The target is the HD-GYP domain-containing protein from Agathobacter rectalis.

Target sequence: MPLIESLGIESVIVEDPYENYESPNSIVDPAIFDKYVEKVRRLMESHIYHDGKSLKEFEIIANDIVHDINDMPYDVIVDIKESNSDLYEHTVMVTLLSVLVARKLKLDEKRKYNIAVGCLLHDIGLRFIVTRYKNRDFSNANPAELFEYKKHTILGYSALDEESWIAPISMKMVLSHHENMAGTGFPMKQKNKELECRIIQACDAFDSLISGMECKRICVQEAINQIKENNGKLMLHNRLNLMLDKNISILQVI

Starting nanobody, numbered sequentially along its chain: EVQLVESGGGLVQPGGSLRLSCAASGFVFQFFDMSWVRQAPGKGLEWIGRINFSGSTYYNPSLKSLVTISRDNSKNTLYLQMNSLRAEDTATYYCARIGVYGNRPRYWGQGTTVTVSS

Here is the predicted structure of the unmutated complex.
């Protein structure tokens, strides 16, 4: 048990949450999800075509997502069975997942907002890589294509550096969303200790695996297994790992 | 605060070589593309070239054979090597930080003056 305290765990989650579970098919109503996707798409495309058109409207989307997640039943359990490889659907899904995880970890409103901002903007750098990939599955990418793809974290950070409204932790999330606690990620091979970074790393990996975004699509159970197996290698916070495990394991009984 | 400080300018004879340095601070240097620009007396600005954060370089075609841009991320320093200098290379040389949108550089140094004496 000394290792748990050394990892900064302030409480042990021993909840057996499944007495009265419900199994919604999505985190939010599909109509609301589609509305968020369209808003993100419109803002991102407007930003590109209008040479730095303001990204500040993402504050509104971030606040709205945090509000919607806060309004969910306190003990809600969601059944995420599949996801779409569309970039903007991925972006919204990662944001919803990450804010839900943050709420279940009882993070305060400022941290949930900063997580939402970082998630909404995490892949903005993909717009600046030299080659466009028709297929998000990089299993057949040659080293040069993979290196070009990996630039998006740094390019995203650089694109956002002059946006004074973005919190430093959100900027770190954008830079670090492909890092891991084994130090084998990119771009810096850093082991991020910040819970915000660990949340996006887990949620981005989860959605990418089940959607086939940037990798070969796998089923939910296999995605859960890979995240659980990499916990020691990735050194994910025990609270985050336990949250994902309980949330998804319970739903797989269905 | 973004700061860029050029150095290494001075008097050099025609045919000579010179290496300019640009010390960067106030930002994470290794994440940004950088550029060199010069301004000859009484003339407009002339783009020399750029170096991406990945190390790839791009040059003004008219200067390509005469200049080499490099960077040392561990020292937060950008370099411009100039060879076979001519009187027309007399100018104030500026380094600049480039944004991802391809717009004009928004952060510039004070410049360092190179005089090629004929």
């Amino acid at each position: 048990m000394p290792l748990i305290e050394s990892l900064g765990i302030e409480s042990v989650i021993v909840e057996d949450p499944y007495e009265n579970y419900e199994s919604p098919n999505s985190i939010v109503d599909p109509a609301i999800f589609d509305k968020y996707v369209e808003k993100v798409r419109r803002l991102m495309e407007s930003h590109i075509y209008h040479d730095g058109k303001s990204l500040k409207e993402f504050e509104i989307i971030a606040n709205d997502i945090v509000h919607d997640i806060n309004d969910m039943p306190y003990d809600v359990i969601v059944d995420i069975k599949e996801s779409n490889s569309d970039l903007y659907e991925h972006t919204v899904m990662v944001t919803l997942l990450s804010v839900l995880v943050a709420r279940k970890l009882k993070l305060d409103e400022k941290r949930k907002y900063n997580i939402a901002v970082g998630c909404l903007l995490h892949d903005i750098g993909l717009r600046f890589i030299v080659t466009r990939y028709k297929n998000r599955d990089f299993s057949n990418a040659n080293p040069a294509e993979l290196f070009e793809y990996k630039k998006h974290t740094i390019l995203g950070y650089s694109a956002l550096d002059e946006e004074s409204w973005i919190a430093p932790i959100s900027m770190k999330m954008v830079l670090s969303h492909h890092e891991n606690m084994a130090g084998t990620g990119f771009p810096m091979k850093q082991k991020n200790k910040e819970l915000e970074c660990r949340i996006i790393q887990a949620c981005d990996a989860f959605d990418s695996l089940i959607s086939g975004m940037e990798c070969k699509r796998i089923c939910v159970q296999e995605a859960i297994n890979q995240i659980k197996e990499n916990n020691g290698k990735l050194m994910l916070h025990n609270r985050l790992n336990l949250m994902l495990d309980k949330n998804i394991s319970i739903l797989q009984v269905i | 605060e973004v700061q860029l400080v050029e150095s290494g300018g001075g008097l050099v004879q025609p045919g000579g070589s010179l290496r300019l340095s640009c010390a960067a601070s106030g930002f994470v240097f290794q994440f940004f593309d950088m550029s060199w620009v010069r301004q000859a007396p009484g003339k407009g600005l002339e783009w020399i070239g750029r170096i991406n954060f990945s190390g790839s370089t791009y040059y003004n075609p008219s200067l390509k054979s005469l200049v080499t841009i490099s960077r040392d991320n561990s020292k937060n320093t950008l370099y411009l090597q100039m060879n076979s200098l001519r009187a027309e290379d007399t100018a104030t040389y500026y380094c600049a930080r480039i944004g991802v949108y391809g717009n004009r550089p928004r952060y510039w140094g004070q410049g360092t003056t190179v005089t090629v004496s004929s």

All structures and effects on binding described here are inferred by computation, and none has been measured.

## Step 1: Q30->I

The mutation Q30->I places a branched hydrocarbon side chain in the binder's CDR1, where glutamine only grazes target M188. The variant is predicted to bind worse than the starting design, which remains the reference. It cannot be placed on the target with confidence, so no contacts are available to explain the loss.

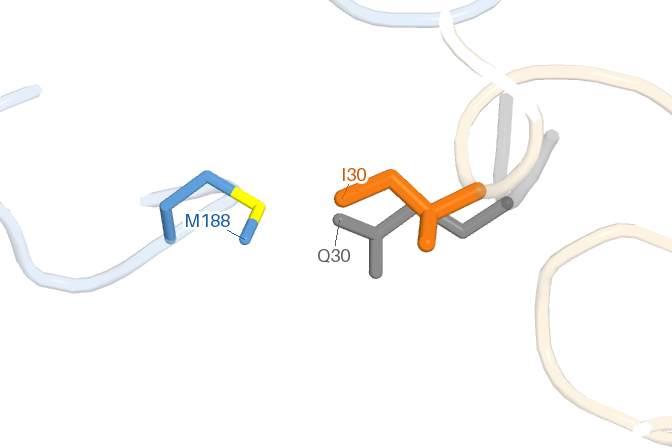
Q30->I beside target M188, with the old side chain in gray, the new one in orange and the target in blue. These views use one predicted model apiece and draw its polar contacts as dashes; the text follows the consensus of the predictions, so the two can differ.

## Step 2: Y101->F

In CDR3, Y101 lies against target H47, F128 and A159 and forms a hydrogen bond with H47. Y101->F keeps the ring and removes its hydroxyl. Predicted binding is weaker, and tyrosine stays. The variant has no reliable modelled pose, but the result suggests that this site favors a ring that can also form a hydrogen bond.

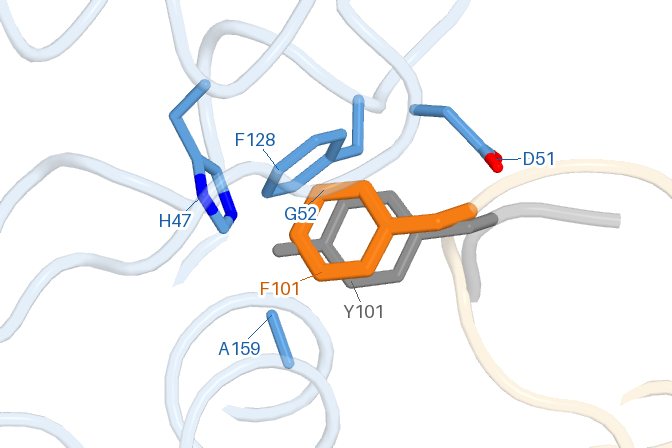
Y101->F among target H47, D51, G52, F128 and A159.

## Step 3: F32->Y

F32->Y adds a hydroxyl to a CDR1 ring that rests on target S158 and D161. The mutation is predicted to be deleterious and is not kept. The geometry of the new complex is uncertain, so a poor fit of the longer side chain is only one possible explanation.

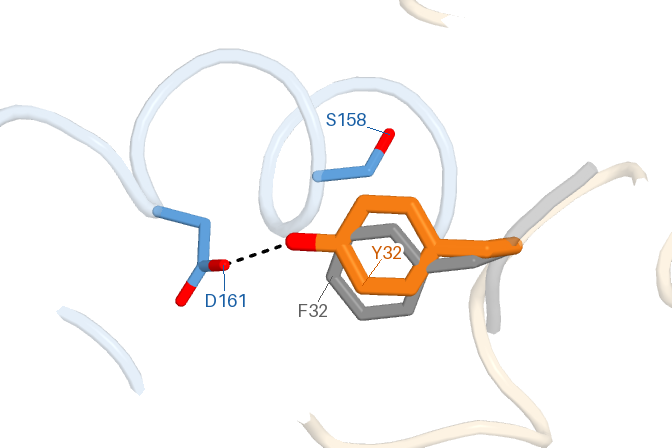
F32->Y next to target S158 and D161.

## Step 4: G99->S

G99->S gives a small polar side chain to a CDR3 position that has no lasting contact with the target. The variant is expected to be a stronger binder and becomes the reference. Serine makes no consistent contact either, so the contacts do not explain the gain. Because glycine allows unusual backbone freedom, replacing it may help the loop hold its binding shape.

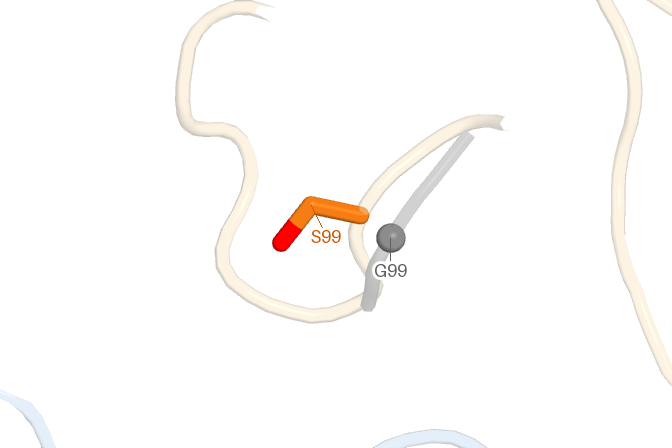
G99->S in the binder, with no target residue near enough to be drawn.

## Step 5: Y101->W

Y101->W substitutes an indole for the phenol that hydrogen-bonds to target H47 and sits against H47, F128 and A159. This variant is predicted to bind better, and W101 joins S99 in the reference.

Tryptophan retains those packing partners, reaches target I124 and forms a hydrogen bond to the backbone of A159 in place of the one to H47. Binder F32 also gains a contact with target Y157. The indole probably suits this largely hydrophobic patch because it covers more surface while still offering a hydrogen-bond donor, which phenylalanine lacks.

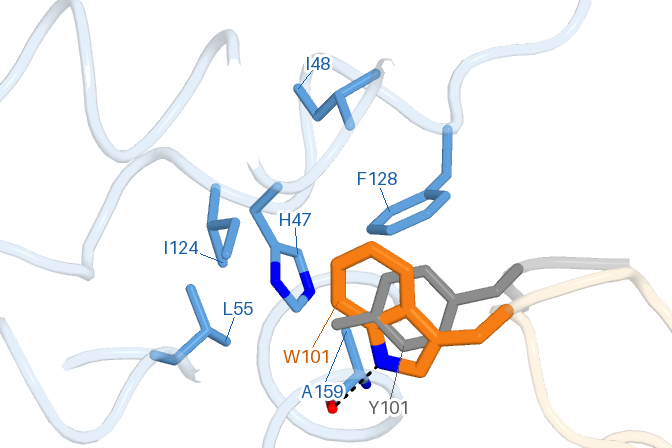
Y101->W among target H47, I48, L55, I124, F128 and A159.

## Step 6: S54->D

In CDR2, S54 makes only glancing contact with target F147, and S54->D introduces a negative charge there. The mutation is predicted to be beneficial and is carried forward. Aspartate settles against F147 and forms a salt bridge with target K151, while binder F32 loses its contact with target Y157. Pairing the carboxylate with the nearby lysine is the likely source of the gain.

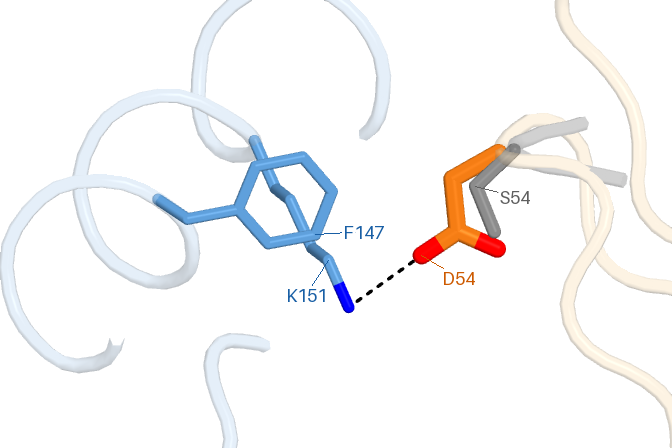
S54->D beside target F147 and K151.

## Step 7: Y107->K

Y107->K replaces a CDR3 ring that leans on target E162 with a flexible, positively charged side chain. Predicted binding is essentially unchanged, and the reference keeps tyrosine. Lysine does form a salt bridge with E162. That glutamate already pairs with binder R97 and R106, however, so a further charge may do no more than make up for the lost ring packing.

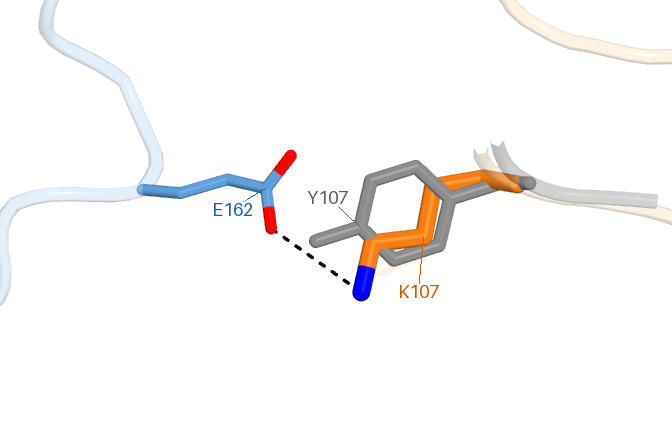
Y107->K next to target E162.

## Step 8: F32->H

F32->H puts a smaller, polar ring where the binder's phenylalanine meets target S158 and D161. The mutation is predicted to be neutral and is not adopted. Histidine preserves both contacts and adds a hydrogen bond to S158. Elsewhere, binder S99 gains a hydrogen bond to target E162, and binder W101 loses its packing against target H47. A compact ring seems sufficient here, with the new polar bonds perhaps offset by the lost packing and the cost of shedding water.

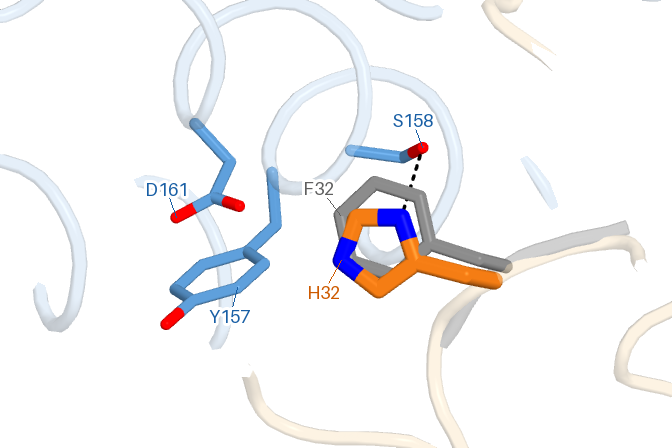
F32->H alongside target Y157, S158 and D161.

## Step 9: R97->N

R97 in CDR3 forms salt bridges with target D161 and E162, and R97->N both shortens and neutralizes it. The variant is expected to be a much weaker binder, so arginine is retained. Asparagine has no stable contact with the target, and binder W101 loses target H47, although binder F31 gains a backbone hydrogen bond to target S158. The acidic pair appears to need a long, positively charged partner at this position.

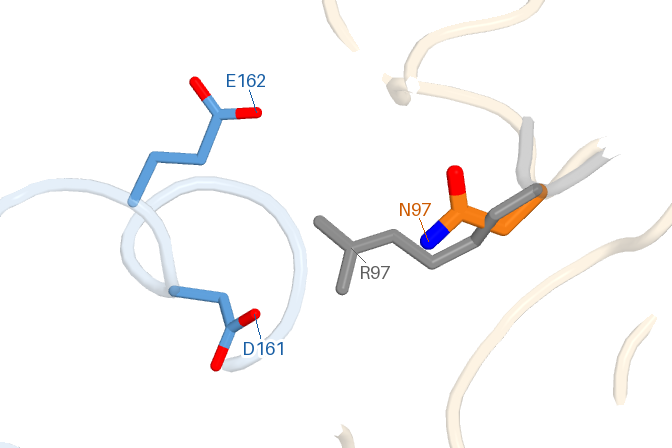
R97->N near target D161 and E162.

## Step 10: V100->Y

V100->Y introduces a large aromatic side chain where the CDR3 valine touches target F128 and A159. Predicted binding is far weaker, and the reference stands. Tyrosine keeps these neighbors and also reaches target L155 and S158, while binder F31 gains a backbone hydrogen bond to S158. The added contacts do not account for the loss. The ring may fit only with strain, or bury its hydroxyl without a partner.

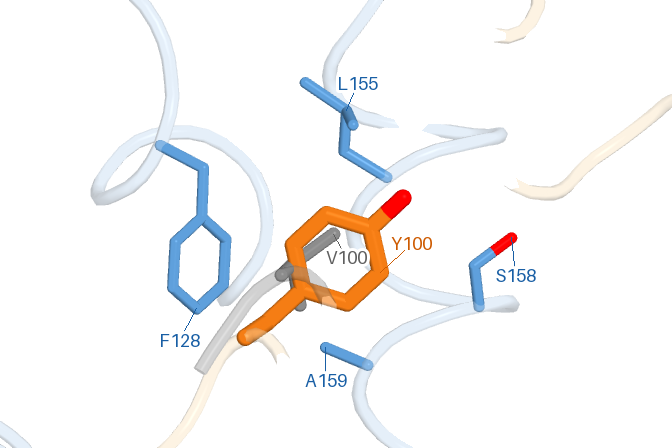
V100->Y among target F128, L155, S158 and A159.

## Step 11: F31->E

F31 in CDR1 nestles against target I154, Y157, L175 and M188. F31->E exchanges its ring for a carboxylate. The mutation is predicted to be strongly deleterious and is discarded. No dependable pose emerges for the variant, but a charge is probably costly among these hydrophobic side chains, and glutamate cannot supply the ring's broad nonpolar face.

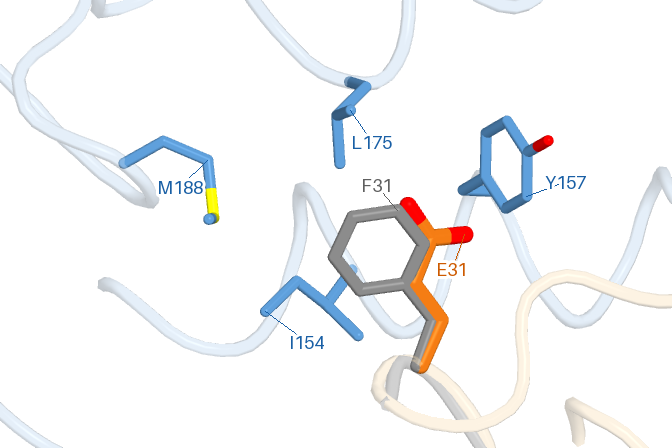
F31->E, with the variant laid onto the reference pose, among target I154, Y157, L175 and M188.

## Step 12: F32->S

F32->S leaves a short polar side chain in place of the binder ring that covers target S158 and D161. The variant is predicted to bind far worse, and phenylalanine remains. Serine makes no persistent contact, and a new backbone hydrogen bond between binder F31 and target S158 does not appear to compensate. Since histidine is tolerated, the likely problem is the loss of the ring's packing surface more than the added polarity.

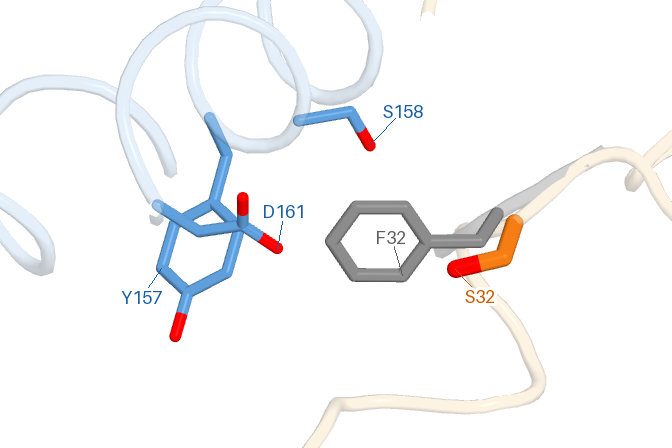
F32->S alongside target Y157, S158 and D161.

## Step 13: F31->V

F31->V shrinks the binder side chain facing target I154, Y157, L175 and M188 while keeping it hydrophobic. Predicted binding is much weaker, and the mutation is not retained.

Valine no longer reaches L175, though it keeps the other partners and forms a backbone hydrogen bond to target S158, and binder Q30 now rests on target M188. Farther away, binder F53 loses target L155, binder D54 loses its salt bridge to target K151, and binder W101 loses target I124. Together with the glutamate result, this suggests that the site needs both bulk and hydrophobicity, and that filling it helps seat the other loops.

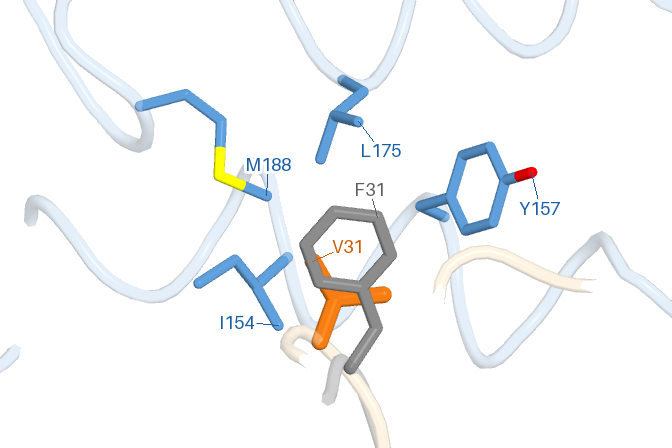
F31->V among target I154, Y157, L175 and M188.

## Step 14: F32->Y

F32->Y is now made in the reference carrying S99, W101 and D54, where F32 still lies on target S158 and D161. As in step 3, the variant is predicted to bind worse and is set aside. Here tyrosine keeps both contacts and hydrogen-bonds to D161, but binder V28 loses its contact with target Y157. The extra length may displace CDR1, which would be consistent with the tolerance of the smaller histidine ring.

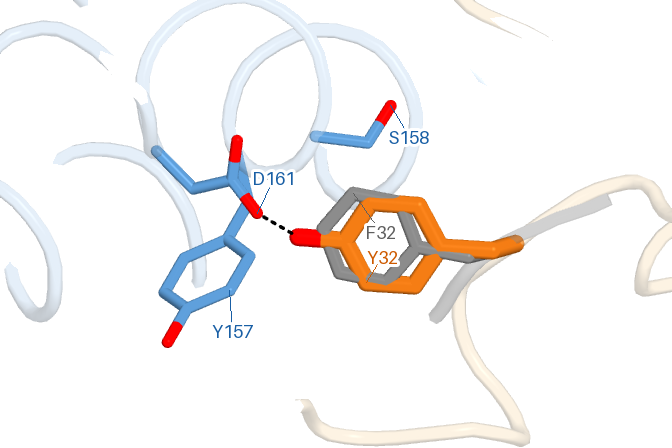
F32->Y alongside target Y157, S158 and D161.

## The resulting design and the target's preferences

The best design carries S54->D/G99->S/Y101->W. It is expected to be a much stronger binder than the starting nanobody, and its interface is modelled with confidence.

Final sequence: EVQLVESGGGLVQPGGSLRLSCAASGFVFQFFDMSWVRQAPGKGLEWIGRINFDGSTYYNPSLKSLVTISRDNSKNTLYLQMNSLRAEDTATYYCARISVWGNRPRYWGQGTTVTVSS

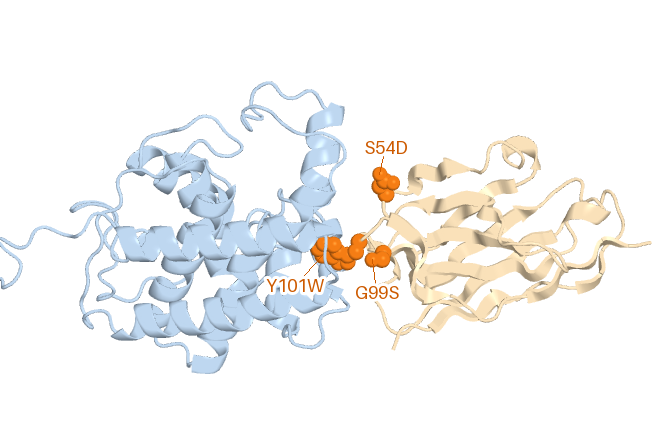
The whole final complex, with the target in pale blue, the binder in pale orange and the side chains changed by S54->D/G99->S/Y101->W as orange spheres.

The predictions favor a binder that sets large aromatic side chains on two mainly hydrophobic patches. Binder F31 covers target I154, Y157, L175 and M188. Binder W101 covers target H47, I124, R127, F128 and A159, and donates a hydrogen bond to the A159 backbone. Beside them, a compact ring, phenylalanine or histidine, is preferred at binder position 32, as are valine over tyrosine at 100 and serine over glycine at 99. Binder V28 and F53 add packing, although neither is varied here.

The predictions also favor complementary charges, with binder R97 against target D161 and E162, supported by binder R106 at E162, and binder D54 against target K151. A further positive charge at binder position 107 brings no predicted benefit. The binder changes they disfavor most are shrinking or charging F31, removing the ring at 32, replacing R97 with a short neutral residue and placing a bulky ring at 100. Isoleucine at 30, tyrosine at 32 and phenylalanine at 101 carry smaller but clear predicted costs.